# Designing a nanobody against a bacterial toxin

The target is a bacterial toxin, or possibly one domain of it: MLKYRLTEEAKEDLRRIYEYGYKEFGENLADEYFHSFFEAFIKIAESPLIYQSVDNIRLGYKRCPHRSDVIYYRINQDTIEIMAIIGGQDTDVWL

The starting nanobody, numbered sequentially along its chain: QVQLQESGGGTVQPGGSLKLSCSAAPEIFNDTYRIGWFRQAPGQEREFVAGISLLIGRAYYADSVKGRFTISRDNAMNAVYLQMNSVKAEDTAVYYCAAGPPSTPFRELDDYAYWGQGTQVTVSS

Predicted structure:
Amino acid sequence: MLKYRLTEEAKEDLRRIYEYGYKEFGENLADEYFHSFFEAFIKIAESPLIYQSVDNIRLGYKRCPHRSDVIYYRINQDTIEIMAIIGGQDTDVWL
Amino acid sequence: QVQLQESGGGTVQPGGSLKLSCSAAPEIFNDTYRIGWFRQAPGQEREFVAGISLLIGRAYYADSVKGRFTISRDNAMNAVYLQMNSVKAEDTAVYYCAAGPPSTPFRELDDYAYWGQGTQVTVSS
């Protein structure tokens, strides 16, 4: 299993997602969704090659769908780098 | 081996103030853990006091301390503080700092992976 780390952009994405969830659904649901991302990061690190490559967007990137969002990551030597977490409708804007 | 270290305990008069500090190795304070403060009075179970998510920066408080205690983080010092204001006799306890995974419910003792040794706070006249 590789280690993973979050870029500063991905951390900001998680903050945005948490604040939205807190405002719309309350603390309990926002906390649950926040937790679920870390479970997803662990699963990516366990099997980093099984998810869709998106070289047409950014060379070397892969994507993992997670509920209403998509986790974009790359493999840098022994480390999974979580690059961004984006709502499904906003992928073109991010790139 | 990760080790949390509390400091700042002591004796304080009712209505007074005290600031507790929790420090840890940089990997804990490097943005992915939740830090919680818990306390235990003699004959009582350990109870949640306050917590902070290092990643999202959001603070959480037990009802018994809301408006009196403030939790904050100092990134430069790799420390989390518990500012205790307007202290009461019932605040007398051993205070523990704890760290857990970023998704840990703040109030759930069993989900915290790392604990400090505790620091005594005594509120007395």
């Amino acid at each position: 299993m590789l280690k993973y780390r979050l870029t500063e952009e991905a951390k900001e994405d998680l903050r945005r997602i948490y604040e939205y969830g807190y405002k719309e659904f309350g603390e309990n649901l926002a906390d649950e969704y926040f937790h679920s991302f870390f479970e997803a990061f662990i699963k990516i690190a366990e099997s980093p090659l099984i998810y869709q490559s998106v070289d047409n967007i950014r060379l070397g990137y892969k994507r993992c769908p997670h509920r209403s969002d998509v986790i974009y990551y790359r493999i840098n030597q022994d480390t999974i780098e979580i690059m961004a977490i984006i709502g499904g409708q906003d992928t073109d804007v991010w790139l | 081996q990760v080790q949390l270290q509390e400091s700042g305990g002591g004796t304080v008069q009712p209505g007074g103030s005290l600031k507790l500090s929790c420090s840890a190795a940089p990997e804990i304070f490097n943005d992915t853990y939740r830090i919680g403060w818990f306390r235990q009075a003699p004959g009582q179970e350990r109870e949640f006091v306050a917590g902070i998510s290092l990643l999202i920066g959001r603070a959480y408080y037990a009802d018994s301390v809301k408006g009196r205690f403030t939790i904050s983080r100092d990134n430069a010092m790799n420390a989390v503080y518990l500012q205790m204001n307007s202290v009461k006799a019932e605040d007398t306890a051993v205070y523990y700092c704890a760290a857990g995974p970023p998704s840990t419910p703040f109030r759930e003792l069993d989900d915290y992976a790392y604990w400090g040794q505790g620091t005594q706070v005594t509120v007395s006249s």

All structures and binding effects described here come from computation rather than measurement.

## The CDR loops

Trial 1 makes the swaps L55D/P102I, in CDR2 and CDR3, on the parent sequence (the best design so far, here the start). The parent has no reliable docking position, so neither Leu55 nor Pro102 has known partners. The pair is predicted to be damaging. The variant cannot be placed reliably either, which leaves the loss unexplained.

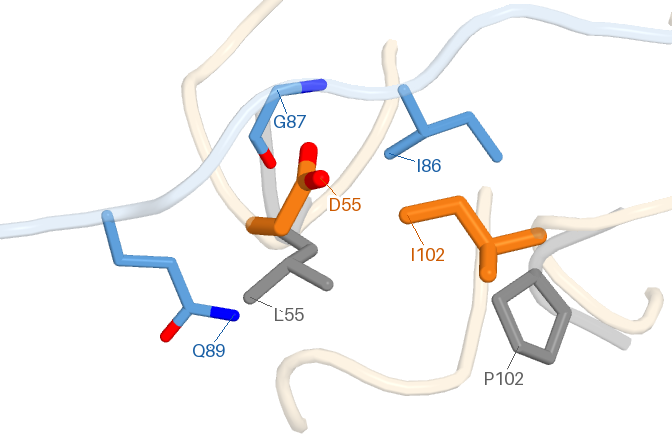
L55D/P102I near target Ile86, Gly87 and Gln89, with the old binder overlaid on the new pose, old side chains in gray, new ones in orange and target residues in blue. The close-ups each come from a single predicted structure, whose polar contacts are dashed; the text counts only contacts that most of the models share.

Trial 2 applies T32D/T104V/F106V to CDR1 and CDR3 of the same parent, where the old residues' contacts are again unknown. It comes out ahead in the prediction and becomes the parent sequence. The nanobody now docks convincingly: its Asp32 forms a salt bridge with target Lys11, while Val104 and Val106 graze target His35. The charge pair may help fix the orientation, though its share cannot be separated from that of the valines.

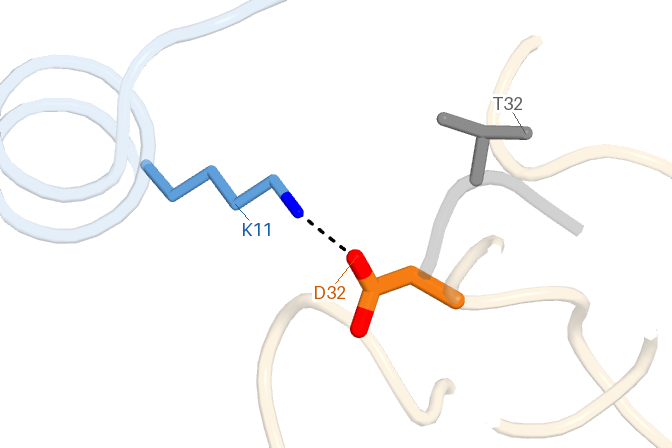
T32D beside target Lys11.

## The target's helical surface

In trial 3, L55I/V104L, the outgoing Leu55 lies against target Lys11 and Phe34 and hydrogen-bonds to target Arg15 through the backbone, while Val104 only brushes target His35. The swaps are predicted to diminish binding and are dropped. The docking becomes uncertain again. Both keep their hydrophobic character, so shape may be the issue: isoleucine branches nearer the backbone than leucine, and leucine reaches farther than valine.

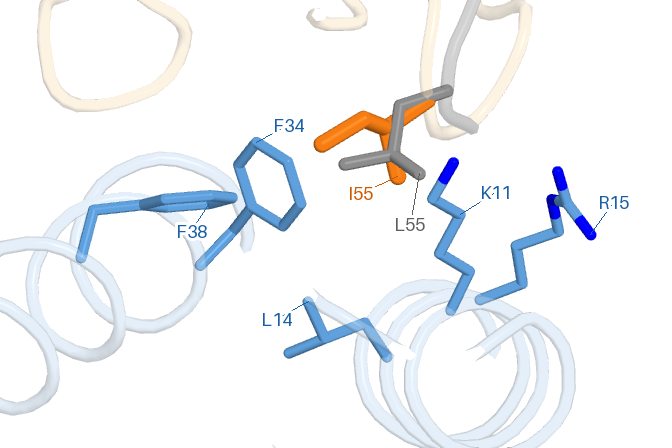
L55I among target Lys11, Leu14, Arg15, Phe34 and Phe38.

Trial 4 alters CDR3 with P102R/V104T/R107N. In the parent, Pro102 rests on target Phe38, Val104 is at the edge of target His35, and Arg107 pairs with target Glu27. The variant falls far behind in the prediction and is discarded. No dependable pose remains. Possible causes include the removal of a salt bridge and the exchange of a rigid, nonpolar proline for a flexible, charged residue beside an aromatic ring.

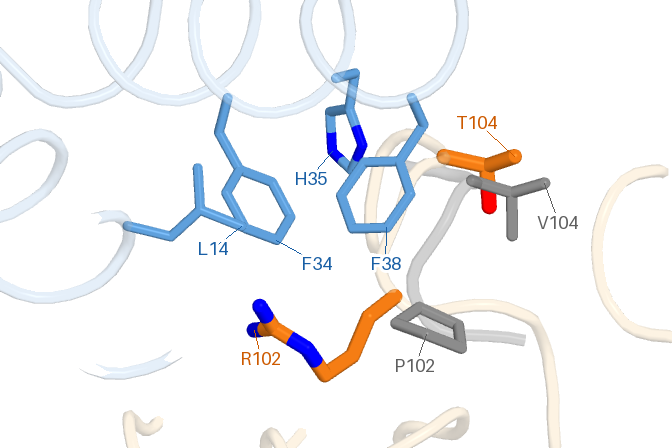
P102R/V104T, with the variant overlaid on the earlier pose, near target Leu14, Phe34, His35 and Phe38.

Trial 5, D32Q/P102I, replaces the aspartate that pairs with target Lys11 and the proline on target Phe38. This combination is predicted to be damaging, so the parent stays. Ile102 still meets Phe38, but Gln32 holds no lasting contact. The binder's Asp31 picks up packing and a salt bridge with Lys11, yet also comes close to the like-charged target Glu8. That repulsion may contribute, as may losing proline's constraint on the loop.

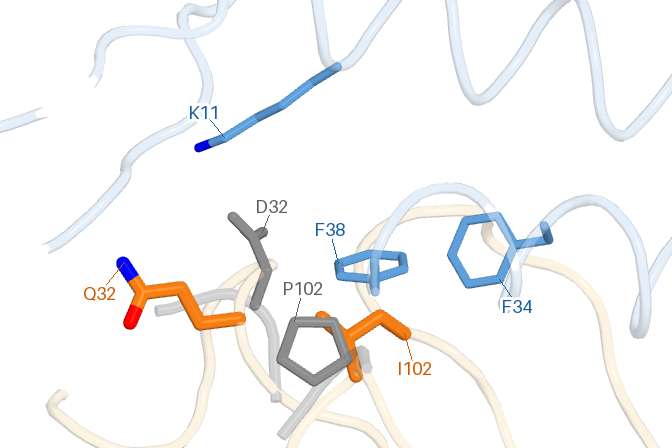
P102I/D32Q with target Lys11, Phe34 and Phe38.

Trial 6 introduces P105R/A113D in CDR3, where Pro105 leans on target His35 and Ala113 has no consistent partner. The pair is predicted to boost binding and is carried forward. Arg105 keeps the His35 contact, and Asp113 remains off the interface. The contacts do not explain the gain, although a positive side chain plausibly suits a helix bearing target Asp31, Glu32 and Glu39.

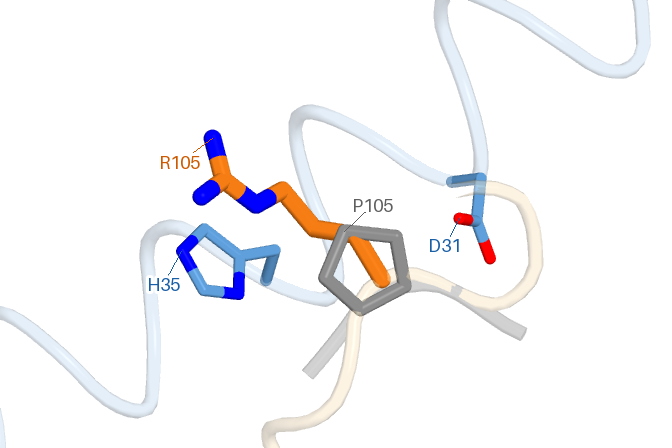
P105R beside target Asp31 and His35.

## Around target Asp31, Phe34 and Phe38

Trial 7 makes I28L/R34S in CDR1. The binder's Ile28 has no stable contact, whereas its Arg34 forms a salt bridge with target Asp31 and lies on target Phe34. The swaps are predicted to be advantageous, and both enter the parent sequence. Neither new residue engages the target steadily, but CDR2 changes partners. Binder Arg58 trades a salt bridge with target Glu19 for one with Glu27, and binder Tyr60 gives up a hydrogen bond to target Tyr18 and settles against target Asp31. Removing the long arginine may give CDR2 room for a better fit.

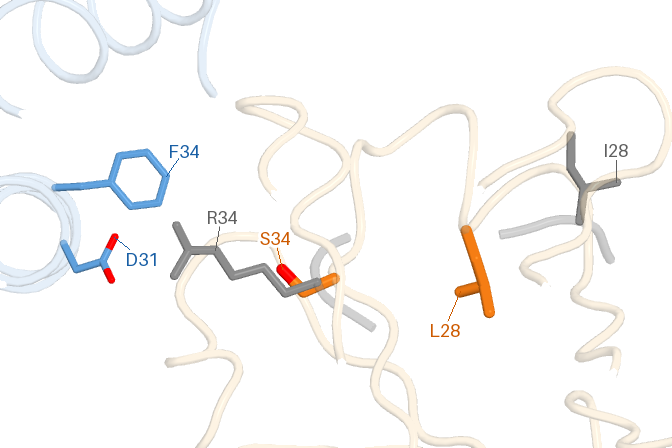
R34S/I28L near target Asp31 and Phe34.

Trial 8 is the single CDR2 swap S53N, at a serine with no persistent target contact. It comes out ahead in the prediction and is kept. Asn53 now sits against target Phe34. The gain belongs to this swap alone, probably because the somewhat longer side chain covers a part of the ring that serine cannot reach.

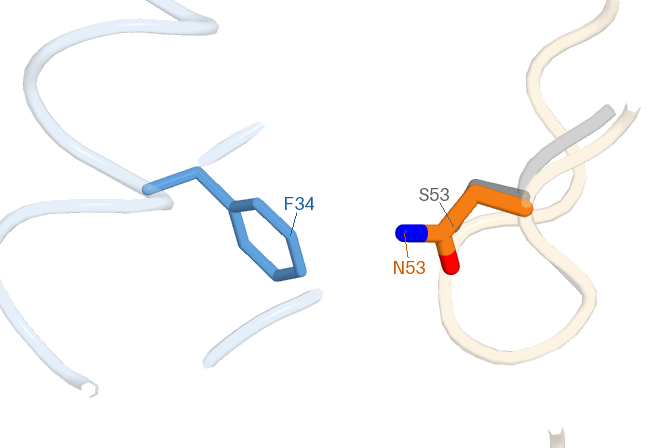
S53N beside target Phe34.

Trial 9, P102V/V104I, revisits the proline on target Phe38 and the valine that skims target His35. The swaps are predicted to be tolerated, with no clear gain, and the parent is retained. Each new residue keeps its predecessor's contact. Binder Leu55 gains packing on target Arg15 while Asn53 loses target Phe34, changes that may offset each other. Proline is evidently not the only option at position 102.

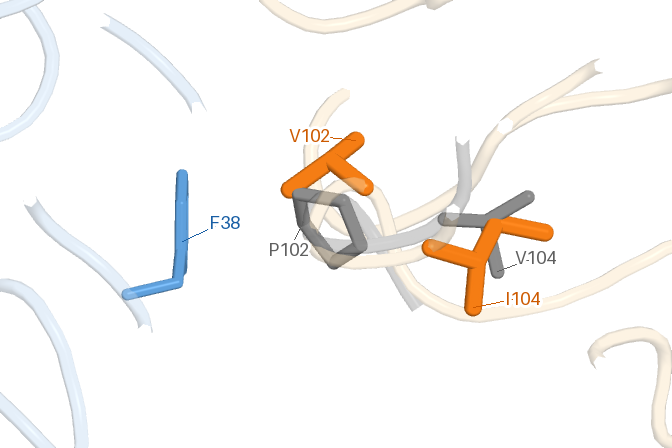
P102V/V104I near target Phe38.

Trial 10 combines Y60R/P102W/S103H. Tyr60 lies against target Glu27 and Asp31 and hydrogen-bonds to the latter. Pro102 and Ser103 both cover target Phe38, and Ser103 has a backbone hydrogen bond to target His35. The set is predicted to diminish binding and is not adopted. Yet the contacts expand: Arg60 forms salt bridges with both acids and a hydrogen bond to target Tyr18, Trp102 spreads over target Leu6, Phe34, Phe38 and Phe41, and His103 preserves the serine's interactions. Crowding or the cost of burying charges could outweigh these additions, but the contacts alone do not account for the loss.

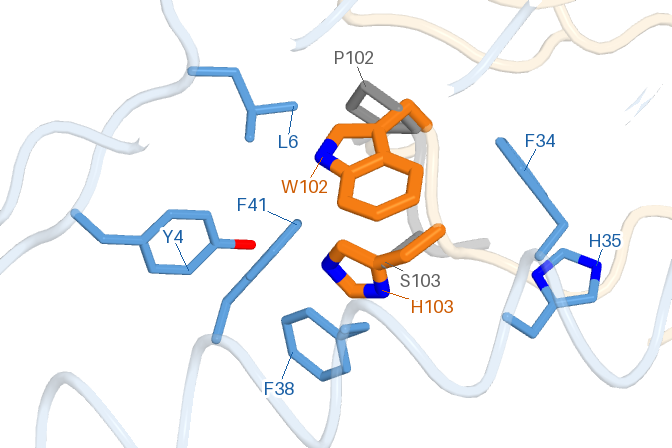
P102W/S103H among target Tyr4, Leu6, Phe34, His35, Phe38 and Phe41.

Trial 11 is I56V/S103D/R105K. Ile56 nestles against target Tyr18 and Phe34, and Ser103 contacts target His35 and Phe38. Arg105 lies on His35 and by now also pairs with target Glu39. The prediction puts this variant far behind, and it is set aside. The nanobody shifts position: Val56 meets target Ile86, Trp94 and Leu95, Asp103 moves to target Thr7, Lys105 moves to target Glu8, and binder Arg58 leaves target Tyr22. Trimming a hydrophobic contact and bringing an acid toward an acidic helix could each undermine the earlier arrangement.

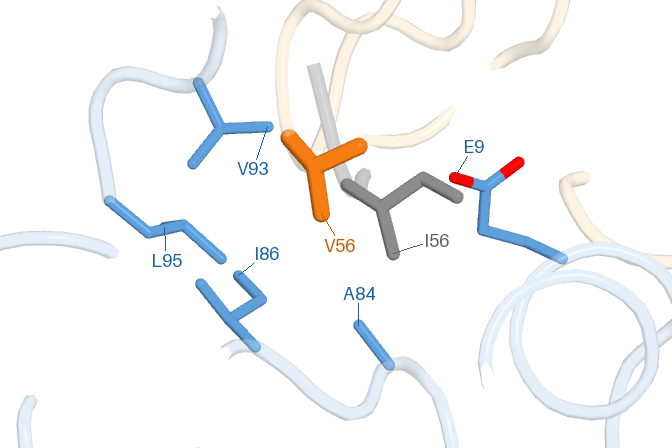
I56V, with the old binder overlaid on the new pose, near target Glu9, Ala84, Ile86, Val93 and Leu95.

## Target Lys11 and the acidic helix

Trial 12 makes N30S/D32E/D111K. Binder Asn30 lightly touches target Lys11, Asp32 forms a salt bridge with it, and Asp111 has no regular partner. The swaps are predicted to boost binding, giving a new parent sequence. Ser30 and Lys111 make no steady contact, but the binder's Glu32 keeps the salt bridge and also packs along Lys11. Binder Arg105 gains a salt bridge with the target's Glu32. Glutamate's extra methylene may improve the fit to the lysine, though no swap is isolated here.

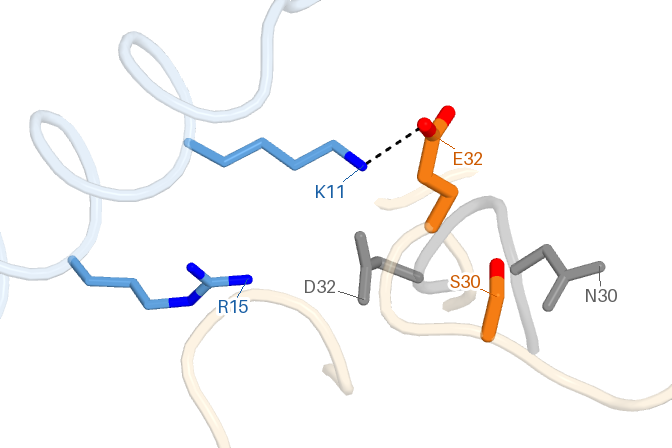
D32E/N30S near target Lys11 and Arg15.

Trial 13 tests V104I alone, at the valine bordering target His35. It is predicted to be tolerated but brings no advantage, so valine stays. Ile104 makes the same marginal contact, suggesting that the extra carbon finds little to cover. Binder Arg58 loses its hydrogen bond to target Tyr22 and Pro102 loses target Phe38, with no evident net cost.

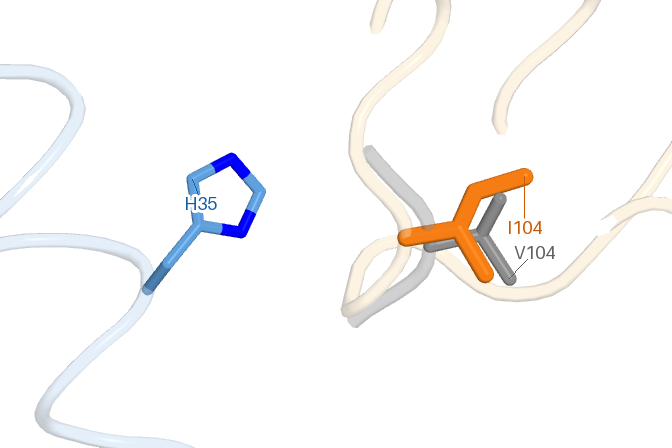
V104I beside target His35.

Trial 14 applies R58Y/Y60N/R105L. Arg58 stretches across target Tyr18, Tyr22 and Glu27, with a hydrogen bond to Tyr22 and a salt bridge to Glu27. Tyr60 packs against and hydrogen-bonds to target Asp31, while Arg105 engages target Glu32 and His35. The set is predicted to be severely damaging and is rejected. Tyr58 retains only Tyr18, Asn60 scarcely reaches Glu27, and Leu105 rests against target Asp31. In CDR1, binder Asp31 loses its salt bridge to target Arg15 and binder Glu32 lets go of target Lys11. New packing by Leu55 on target Phe38 and Ile56 on target Arg15 apparently cannot replace so much charge pairing.

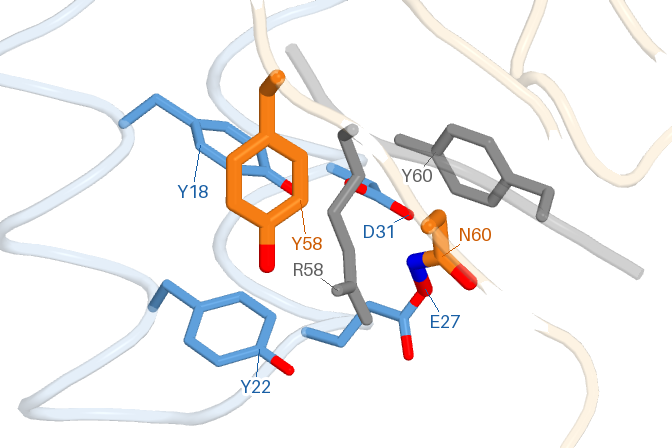
R58Y/Y60N with target Tyr18, Tyr22, Glu27 and Asp31.

Trial 15, L55K/R105F, replaces the leucine that contacts target Lys11, Arg15 and Phe34, along with the arginine at target Glu32 and His35. It is predicted to diminish binding sharply, and the parent stands. The variant has no trustworthy placement. Lys55 would put a positive charge into a partly nonpolar site flanked by two basic residues, and Phe105 cannot form a salt bridge, so either could be responsible.

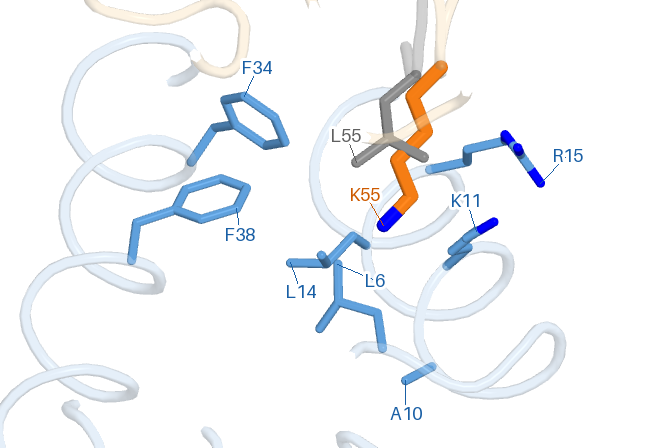
L55K, with the variant overlaid on the earlier pose, among target Leu6, Ala10, Lys11, Leu14, Arg15, Phe34 and Phe38.

Trial 16 makes E32M, at the binder glutamate that both packs and pairs with target Lys11. The swap comes out about level in the prediction, and glutamate is retained. Met32 lies against Lys11 and reaches target Leu6, while binder Arg58 loses its hydrogen bond to target Tyr22. Nonpolar packing seems able to stand in for the salt bridge here.

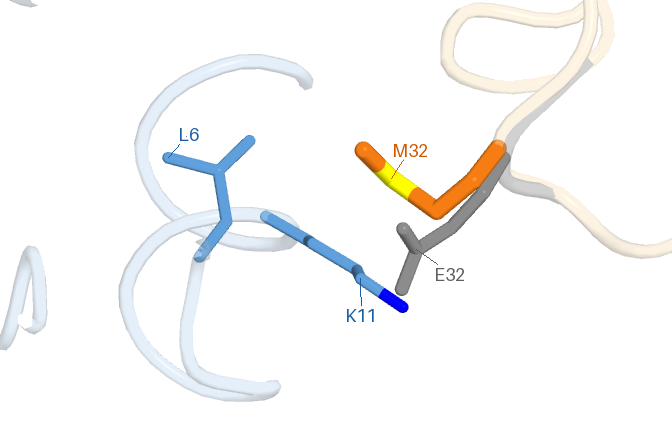
E32M beside target Leu6 and Lys11.

## The assembled interface

The best design overall comes from trial 12. It has a confidently modelled interface and is far ahead of the start in the prediction, carrying I28L/N30S/T32E/R34S/S53N/T104V/P105R/F106V/D111K/A113D.

Its sequence is: QVQLQESGGGTVQPGGSLKLSCSAAPELFSDEYSIGWFRQAPGQEREFVAGINLLIGRAYYADSVKGRFTISRDNAMNAVYLQMNSVKAEDTAVYYCAAGPPSVRVRELDKYDYWGQGTQVTVSS

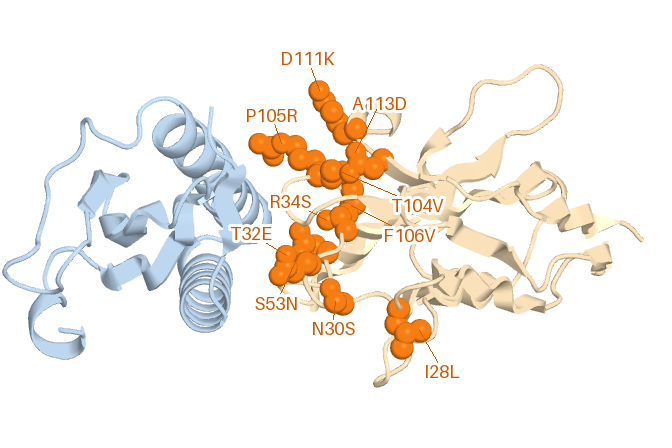
The whole final complex, with the target in pale blue, the binder in pale orange and side chains that differ from the start as orange spheres.

The predictions favor a binder that covers the target's aromatic residues and complements the charges on either side. Binder Asn53, Leu55 and Ile56 gather around target Phe34, with Ile56 also on Tyr18. Binder Pro102 and Ser103 cover target Phe38, and Ser103 adds a backbone hydrogen bond to His35. Compact side chains suit positions 102 and 103, while the peripheral position 104 accepts valine or isoleucine.

On the basic side, binder Asp31 pairs with target Lys11 and Arg15, despite nearby Glu8. Position 32 is best filled by a side chain that engages Lys11, through charge as glutamate does or through packing as methionine does. On the acidic side, the predictions favor binder Arg58 against target Tyr18, Tyr22 and Glu27, Tyr60 against target Asp31, and Arg105 against target Glu32 and His35, with a small residue at binder position 34.

They weigh against replacing Leu55, placing bulky or charged residues at 102, putting an acid at 103, and removing the arginines that face the acidic helix. Each of these cautions rests on combined swaps, so the individual costs remain uncertain.